Mutational analysis of an antibody Fv designed against a cyclophilin-like domain

The target was a cyclophilin-like domain-containing protein from Fulvivirga.

Target sequence: MNTDMLTSQIKIIVGSQVFEATLYDNPTSLSLIEQMPFTVELEDYAGKEKIFHPIETLSKTGAPKGADPKVGDIMCYGPWGNIAIFYKNVGYASGLIPMGQMNDIDGFVKALASNSSATFKEDK

Starting Fv, with heavy (H:) and light (L:) chains each numbered sequentially: VH: QVQLQESGPGLVAPSQSLSITCTVSGFSLSSSAINWVRQPPGKGLEWLGMILPGGITFYNSALKSRLSISKDNSKSQVFLKMNSLHTDDTARYYCARSSRTGLDYWGQGTTVTVSS VL: DIVLTQSPASLSASVGETVTITCRASGNIDDMLAWYQQKQGKSPQLLVYYADTLEDGVPSRFSGSGSGTQYSLKINSLQPDDFGSYYCQHSYTSEPTFGGGTKLEIK

Here is the predicted structure of the unmutated complex.
């Protein structure tokens, strides 16, 4: 996101647990919101990220060259088309597109250890 | 120690299918992506495809009608299948682990010769 | 999709010389370019990623540079161990193709 205009609130549901995230007002995040609600299986990547592929490809319009993800960040990796939710720092990576940030990342990762399925929905 | 090792048939007849197995150790296939790359004798590297931790695959668009990549996480094995072989498919075939930075660990490669 | 054109296809140089190899992309790849070295009879090895970042253990006489569509690998003070083939590869899309390669022969 290259502006501080608007954000969207979403819920991410793992079993009976509800987690909140804020998505930025950029084309990549908006293209994910348009697909909500959806349920996906999350996989671990490199012991640092929980990843999934959205049902439809996301917009890359206006995306930066890359980003340096911090714990709790939600990003799209453009080359593979996946979304990554970071639970450890990984350093700068080209191709990452910031989308938002999750509250309580530690609780989210713990919940996924029992149930790898999550439902994403807009918090209207 | 991260290691990858390819095992293939050596000699295969034209029009038949090629199957190569990549056996990995020192890391988990459930958390890593694996690529296939080939190199014809005296020529350069050609990317064939990859399989992501969750099983999603991407293929070289010129070859994808003939390629299939699959894996068995419990056996630490990745499989490459190529159908309808031509003599031009003669090459050394590599598997390699990828990260967002590049192909950081490679197998030694296995040579496949397609000849009658 | 993205085509990488390497030049030169081959070159010879003496120990101690400096050489530069180029990789031109058919479209913008946002510095998502890696360089590999392949010694005769061996597997390729990653040297540089993100256009200019050295892989751990790679000597500092190697350097990468470039942006957009134009990239270079420079080898200062060539050593006998540097001969072999060099390949660029992009990772900008889900079809990460290689350049055609450059063969470096040391006189």
């Amino acid at each position: 996101m290259n502006t501080d205009m608007l954000t969207s609130q979403i819920k991410i549901i793992v079993g009976s647990q509800v987690f909140e995230a804020t998505l930025y007002d950029n084309p990549t995040s908006l293209s994910l919101i348009e697909q909500m609600p959806f349920t996906v299986e999350l996989e671990d990547y490199a012991g640092k990220e929980k990843i999934f592929h959205p049902i439809e490809t996301l917009s890359k319009t206006g995306a930066p060259k890359g980003a340096d993800p911090k714990v709790g960040d939600i990003m799209c990796y453009g080359p593979w088309g996946n979304i990554a939710i970071f639970y450890k720092n990984v350093g700068y990576a080209s191709g990452l597109i910031p989308m938002g940030q999750m509250n309580d990342i530690d609780g989210f990762v713990k919940a996924l250890a029992s149930n790898s399925s999550a439902t994403f929905k807009e918090d209207k | 120690q991260v290691q990858l090792q390819e095992s293939g048939p050596g000699l295969v007849a034209p029009s038949q299918s090629l199957s190569i197995t990549c056996t990995v150790s020192g890391f988990s296939l459930s958390s890593s992506a694996i690529n296939w790359v080939r190199q014809p004798p005296g020529k350069g590297l050609e990317w064939l495809g990859m399989i992501l931790p969750g099983g999603i695959t991407f293929y070289n668009s010129a070859l994808k009608s003939r390629l299939s990549i699959s894996k068995d996480n419990s056996k630490s094995q990745v499989f490459l299948k190529m159908n309808s072989l031509h003599t031009d498919d003669t090459a050394r075939y590599y598997c390699a682990r990828s990260s967002r930075t590049g192909l950081d660990y490679w197998g030694q490669g296995t040579t496949v010769t397609v000849s009658s | 999709d993205i085509v990488l054109t390497q030049s030169p296809a081959s070159l010879s140089a003496s120990v101690g010389e400096t050489v530069t190899i180029t990789c031109r992309a058919s479209g913008n790849i946002d510095d998502m370019l890696a360089w590999y070295q392949q010694k005769q009879g061996k597997s390729p090895q990653l040297l540089v990623y993100y256009a200019d970042t050295l892989e751990d253990g790679v000597p500092s006489r190697f350097s990468g540079s470039g942006s957009g569509t134009q990239y270079s690998l420079k080898i200062n003070s060539l050593q006998p161990d540097d001969f072999g083939s060099y390949y660029c590869q992009h990772s900008y899309t889900s079809e990460p193709t290689f350049g055609g390669g450059t063969k470096l022969e040391i006189k």

All structures and effects on binding were computational predictions, not measurements.

Trial 1. The H:R100K, L:D31W, L:S94A variant showed much poorer predicted binding than the parent sequence. In the parent, H:R100 in CDR-H3 formed a salt bridge with target E49, L:D31 in CDR-L1 formed one with target K65, and L:S94 in CDR-L3 shared a backbone hydrogen bond with target P79. The variant could not be placed reliably. Removing the charge opposite target K65 may have contributed, but no mutation was isolated.

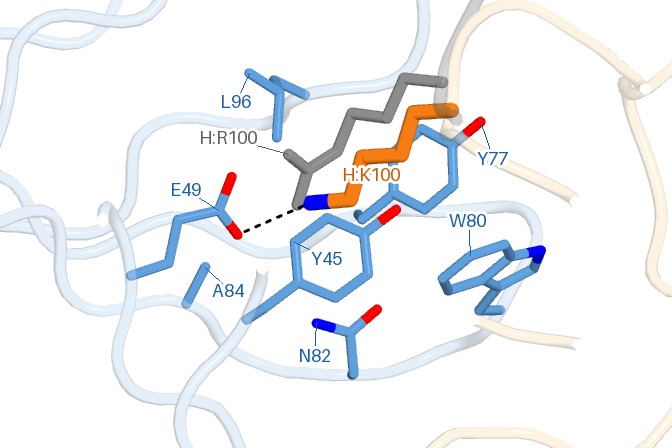
H:R100K is shown with the old side chain in gray, the new one in orange and target residues, including E49 and Y77, in blue. Each close-up shows one of several predicted models, with close polar atoms joined by dashes; the discussion ignores those that don't recur across predictions.

Trial 2. Binding was examined for H:R100Y, L:M32L and L:S91Y together, and the predicted result was a large loss. L:M32 in CDR-L1 had rested against target P79, S94 and G95, while L:S91 in CDR-L3 had grazed target P79. The modelled complex was too uncertain to show what replaced these contacts or the H:R100 salt bridge.

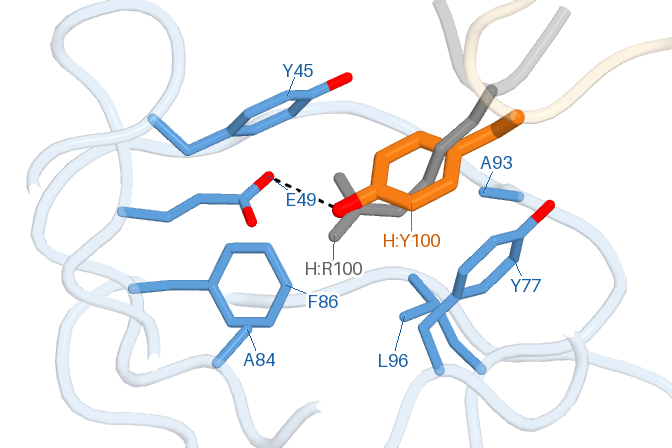
H:R100Y is shown with target Y45, E49, Y77 and F86.

Trial 3. With H:S98A, H:R100Y and L:S91Y, the Fv was predicted to bind far more loosely. H:S98 in CDR-H3 had only brushed target Y45 and W80, and again no dependable binding mode emerged. Both new tyrosines were shared with trial 2, suggesting that at least one was poorly accommodated in this parent sequence.

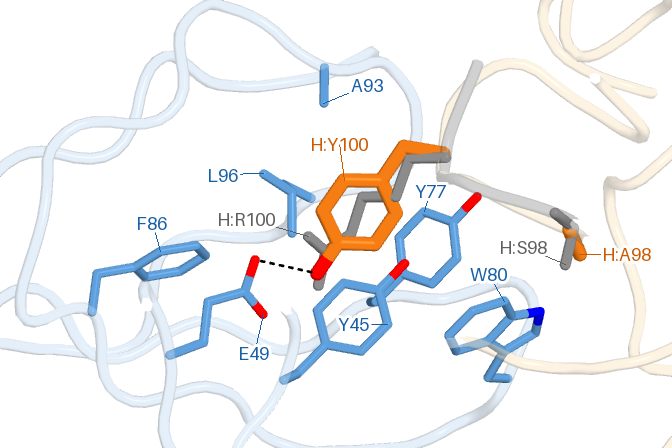
H:R100Y and H:S98A are shown with target Y45, E49, Y77 and W80.

Trial 4. The L:S91L variant showed much better predicted binding and became the parent sequence. Leucine retained the marginal contact with target P79 and just reached target Y77, while H:P53 in CDR-H2 shifted from target Y45 to I51. A larger nonpolar side chain may have suited the neighbouring rings or supported the binder's loops, although such light contacts did not fully explain the gain.

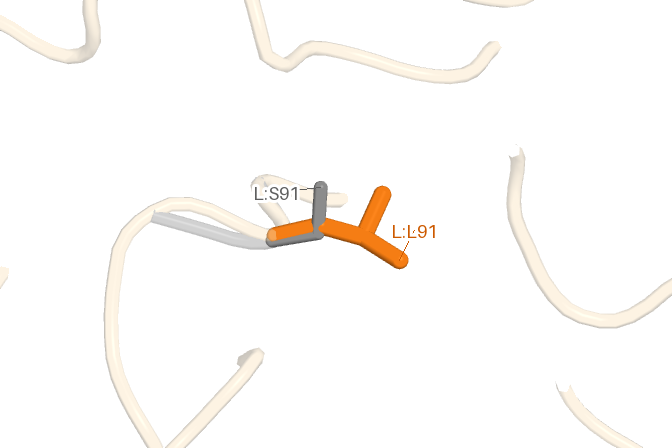
L:S91L is shown with no target residue close enough to be drawn.

Trial 5. Binding was assessed for L:M32L, and the computed result was a large loss relative to the parent sequence. Methionine had spanned target Y77, P79, S94 and G95, whereas leucine kept only target S94. H:S31 also lost its contact with target Y45, and H:P53 moved back from target I51 to Y45. The shorter, branched side chain apparently could not follow this surface as flexible methionine had.

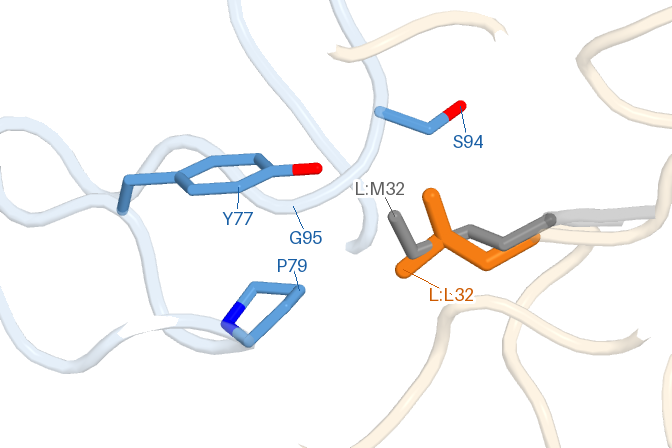
L:M32L is shown with target Y77, P79, S94 and G95.

Trial 6. With H:R100Y alone, the Fv was predicted to bind about as well as the parent sequence, which was retained. Tyrosine replaced the salt bridge to target E49 with a hydrogen bond and lay against target E49, Y77, A93 and L96. Its broader packing may have offset the lost charge pairing and the lost contact between L:M32 and target Y77.

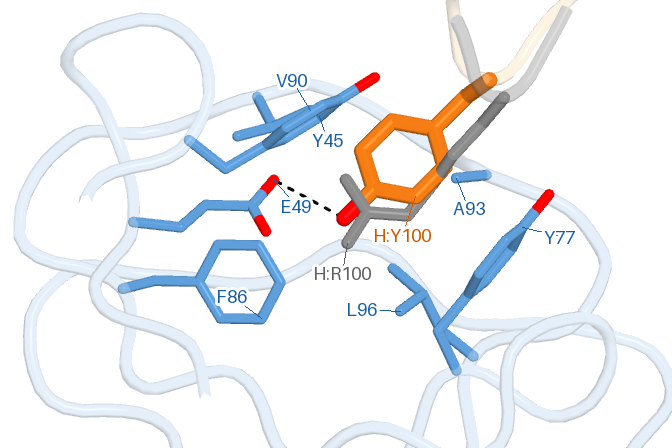
H:R100Y is shown with target E49, Y77, A93 and L96.

Trial 7. The H:L52A, H:R100K, L:Y50F variant showed much poorer predicted binding. H:L52 in CDR-H2 had contacted target W80, and L:Y50 in CDR-L2 had covered target Y92, A93 and S94. The new contacts could not be established. Reduced cover of the tryptophan, removal of the tyrosine hydroxyl or the shorter reach of lysine toward target E49 could each have mattered.

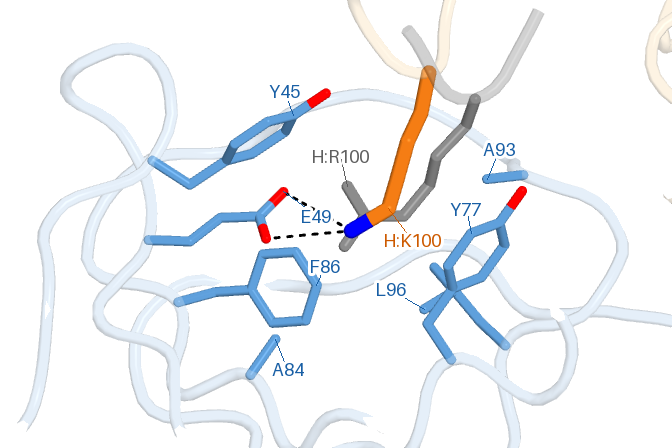
H:R100K is shown with target Y45, E49 and Y77.

Trial 8. Binding was examined for L:T93A, and the predicted result was a large loss. Threonine and alanine at this CDR-L3 position both made only glancing contact with target P79, although H:P53 lost its contact with target I51. The local contacts did not explain the outcome; threonine may have helped to shape the loop.

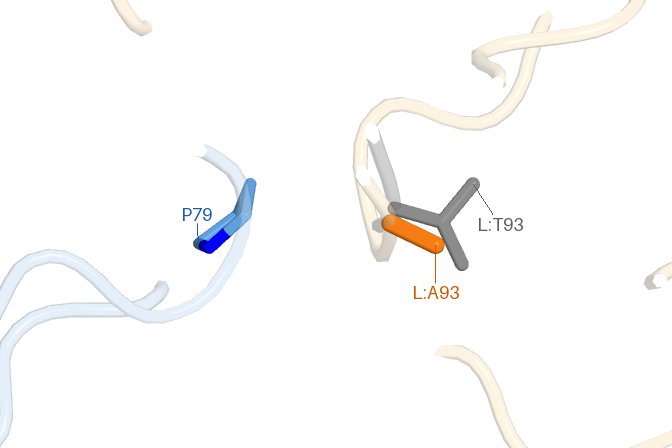
L:T93A is shown with target P79.

Trial 9. With L:D30E, L:Y50G and L:S94V, the Fv was expected to bind far more loosely. L:D30 in CDR-L1 had lain against target K65, and the L:S94 backbone had bonded to target P79. Glycine removed the ring covering target Y92, A93 and S94, a plausible cost, but the variant's placement was uncertain and the effects were inseparable.

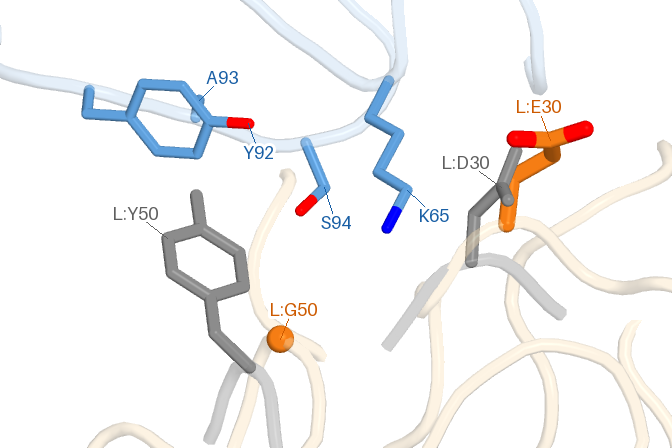
L:Y50G and L:D30E are shown with target K65, Y92, A93 and S94.

Trial 10. The H:P53E, L:Y50L, L:L91Q variant showed much poorer predicted binding. It gave up the proline against target I51, the ring against target Y92 and the leucine gained in trial 4. Glutamate might also have been repelled by target E43 and D44, although no reliable complex was available to support this.

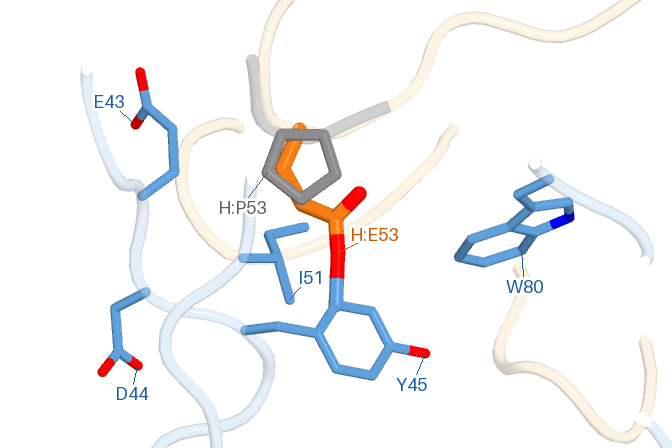
H:P53E is shown with target E43, D44, Y45 and I51.

Trial 11. Binding was assessed for H:S30V, H:S32N and L:L91S together, and the computed result was a large loss. In CDR-H1, H:V30 stayed at the fringe of target E43 and D44, while H:N32 lost a faint contact with target Y45. H:G54 gained a backbone hydrogen bond to target E43, and H:P53 left target I51. Reversing the mutation from trial 4 probably contributed, even though L:S91 still grazed target Y77 and P79.

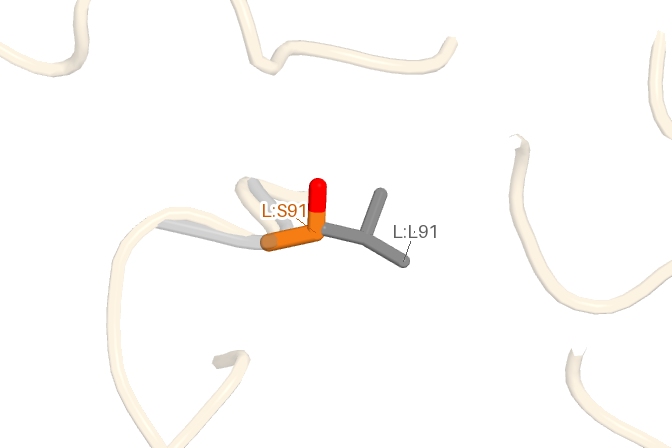
L:L91S is shown with no target residue near enough to be drawn.

Trial 12. With H:L52F, H:I56V and H:R100Y, the Fv was predicted to bind far more loosely. In CDR-H2, H:L52 and H:I56 had rested on target W80 and H53, respectively, but the variant's contacts were unresolved. Because H:R100Y alone had been neutral, the result pointed toward the CDR-H2 mutations, perhaps through phenylalanine crowding target W80.

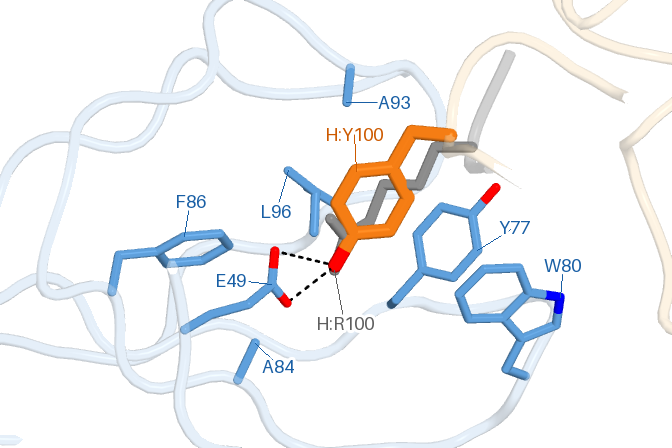
H:R100Y is shown with target E49, Y77 and W80.

Trial 13. The H:S30D, L:Y50G, L:Y92L variant showed much poorer predicted binding. L:G50 kept none of the tyrosine's contacts with target Y92, A93 and S94, and H:D30 placed a negative charge near target D44. In CDR-L3, L:L92 skimmed target P79 as before. Lost aromatic packing and charge repulsion were both plausible causes.

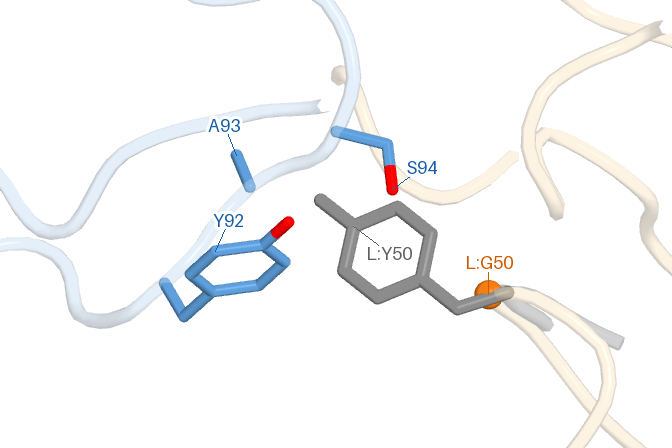
L:Y50G is shown with target Y92, A93 and S94.

Trial 14. Binding was examined for H:A33P, and the predicted result was a loss. Proline preserved alanine's contact with target W80, but nearby H:S31 lost both its contact with target Y45 and its backbone hydrogen bond with target A46. Proline's constrained backbone may have distorted CDR-H1.

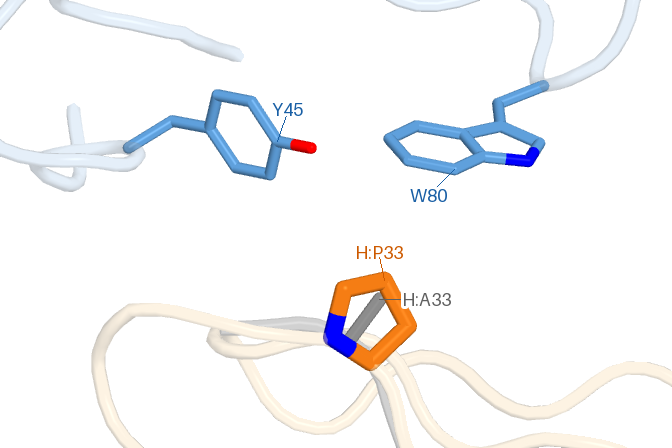
H:A33P is shown with target Y45 and W80.

Trial 15. With H:A33V, H:R100Y and L:M32L, the Fv was predicted to bind more tightly and became the parent sequence. Valine reached target Y45 as well as W80. H:Y100 hydrogen-bonded to target E49 and lay against target Y45, Y77 and A93, while L:L32 again contacted only target S94. Individually, H:R100Y had been neutral and L:M32L strongly unfavorable. Added packing around target Y45 may have compensated, but H:A33V was never tested alone.

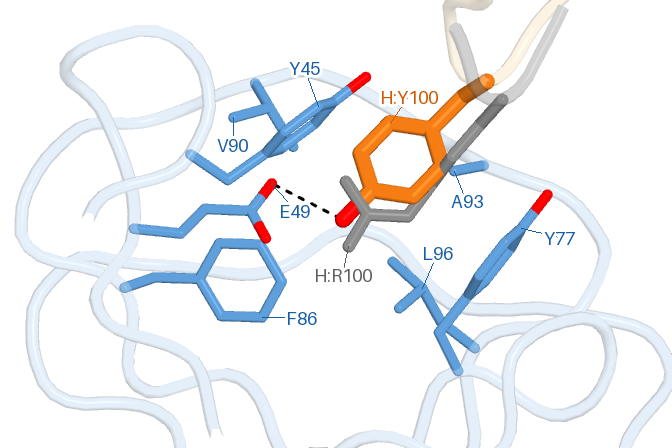
H:R100Y is shown with target Y45, E49, Y77 and A93.

Trial 16. The H:S30A, H:I56V, H:S98A variant showed better predicted binding and was carried forward. Like the residues they replaced, H:A30 grazed target D44, H:V56 rested on target H53 and H:A98 brushed target Y45 and W80. Elsewhere, H:M50 gained contact with target W80. The smaller side chains may together have let the heavy chain settle around this tryptophan.

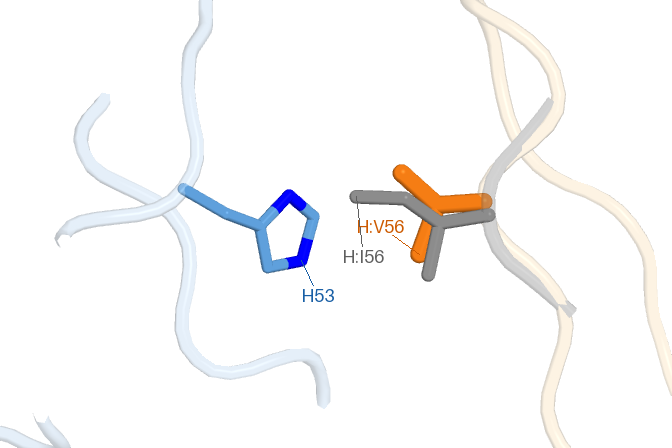
H:I56V is shown with target H53.

The best design came from trial 16 and was predicted to bind far better than the starting Fv. It carried H:S30A, H:A33V, H:I56V, H:S98A, H:R100Y, L:M32L and L:S91L.

Final sequence: VH: QVQLQESGPGLVAPSQSLSITCTVSGFSLASSVINWVRQPPGKGLEWLGMILPGGVTFYNSALKSRLSISKDNSKSQVFLKMNSLHTDDTARYYCARASYTGLDYWGQGTTVTVSS VL: DIVLTQSPASLSASVGETVTITCRASGNIDDLLAWYQQKQGKSPQLLVYYADTLEDGVPSRFSGSGSGTQYSLKINSLQPDDFGSYYCQHLYTSEPTFGGGTKLEIK

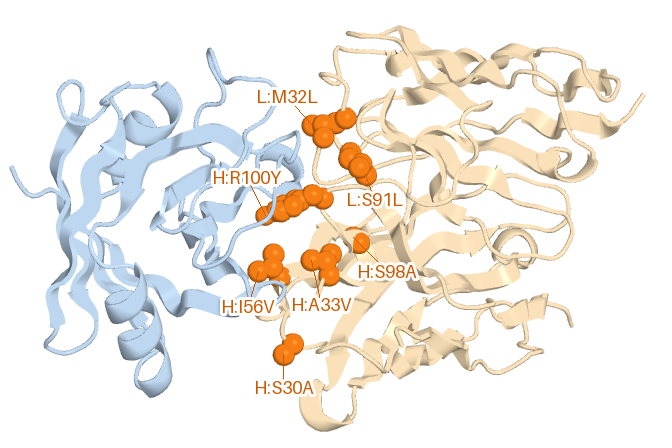
The final complex is shown with the target in pale blue, the binder in pale orange and the side chains that differ from the start as orange spheres.

Overall, the predictions favored nonpolar cover of the target's rings: H:V33, H:M50 and H:L52 around target W80, H:V56 on target H53, and L:Y50 over target Y92 and its neighbours. At H:100, either arginine or tyrosine could contact target Y77 while offering a polar partner to target E49. The favored interface also kept H:P53 against target I51, the salt bridge from L:D31 to target K65, and backbone hydrogen bonds from H:S31 to target A46 and from L:S94 to target P79. Despite their slight contacts, leucine was strongly preferred to serine at L:91, as was threonine to alanine at L:93.

The predictions disfavored proline at H:33, and leucine at L:32 was accepted only alongside H:V33 and H:Y100. Replacements of L:Y50 or H:L52, lysine at H:100, tyrosine at L:91 and acidic residues near target E43 and D44 all accompanied large predicted losses, although each was tested only in combination.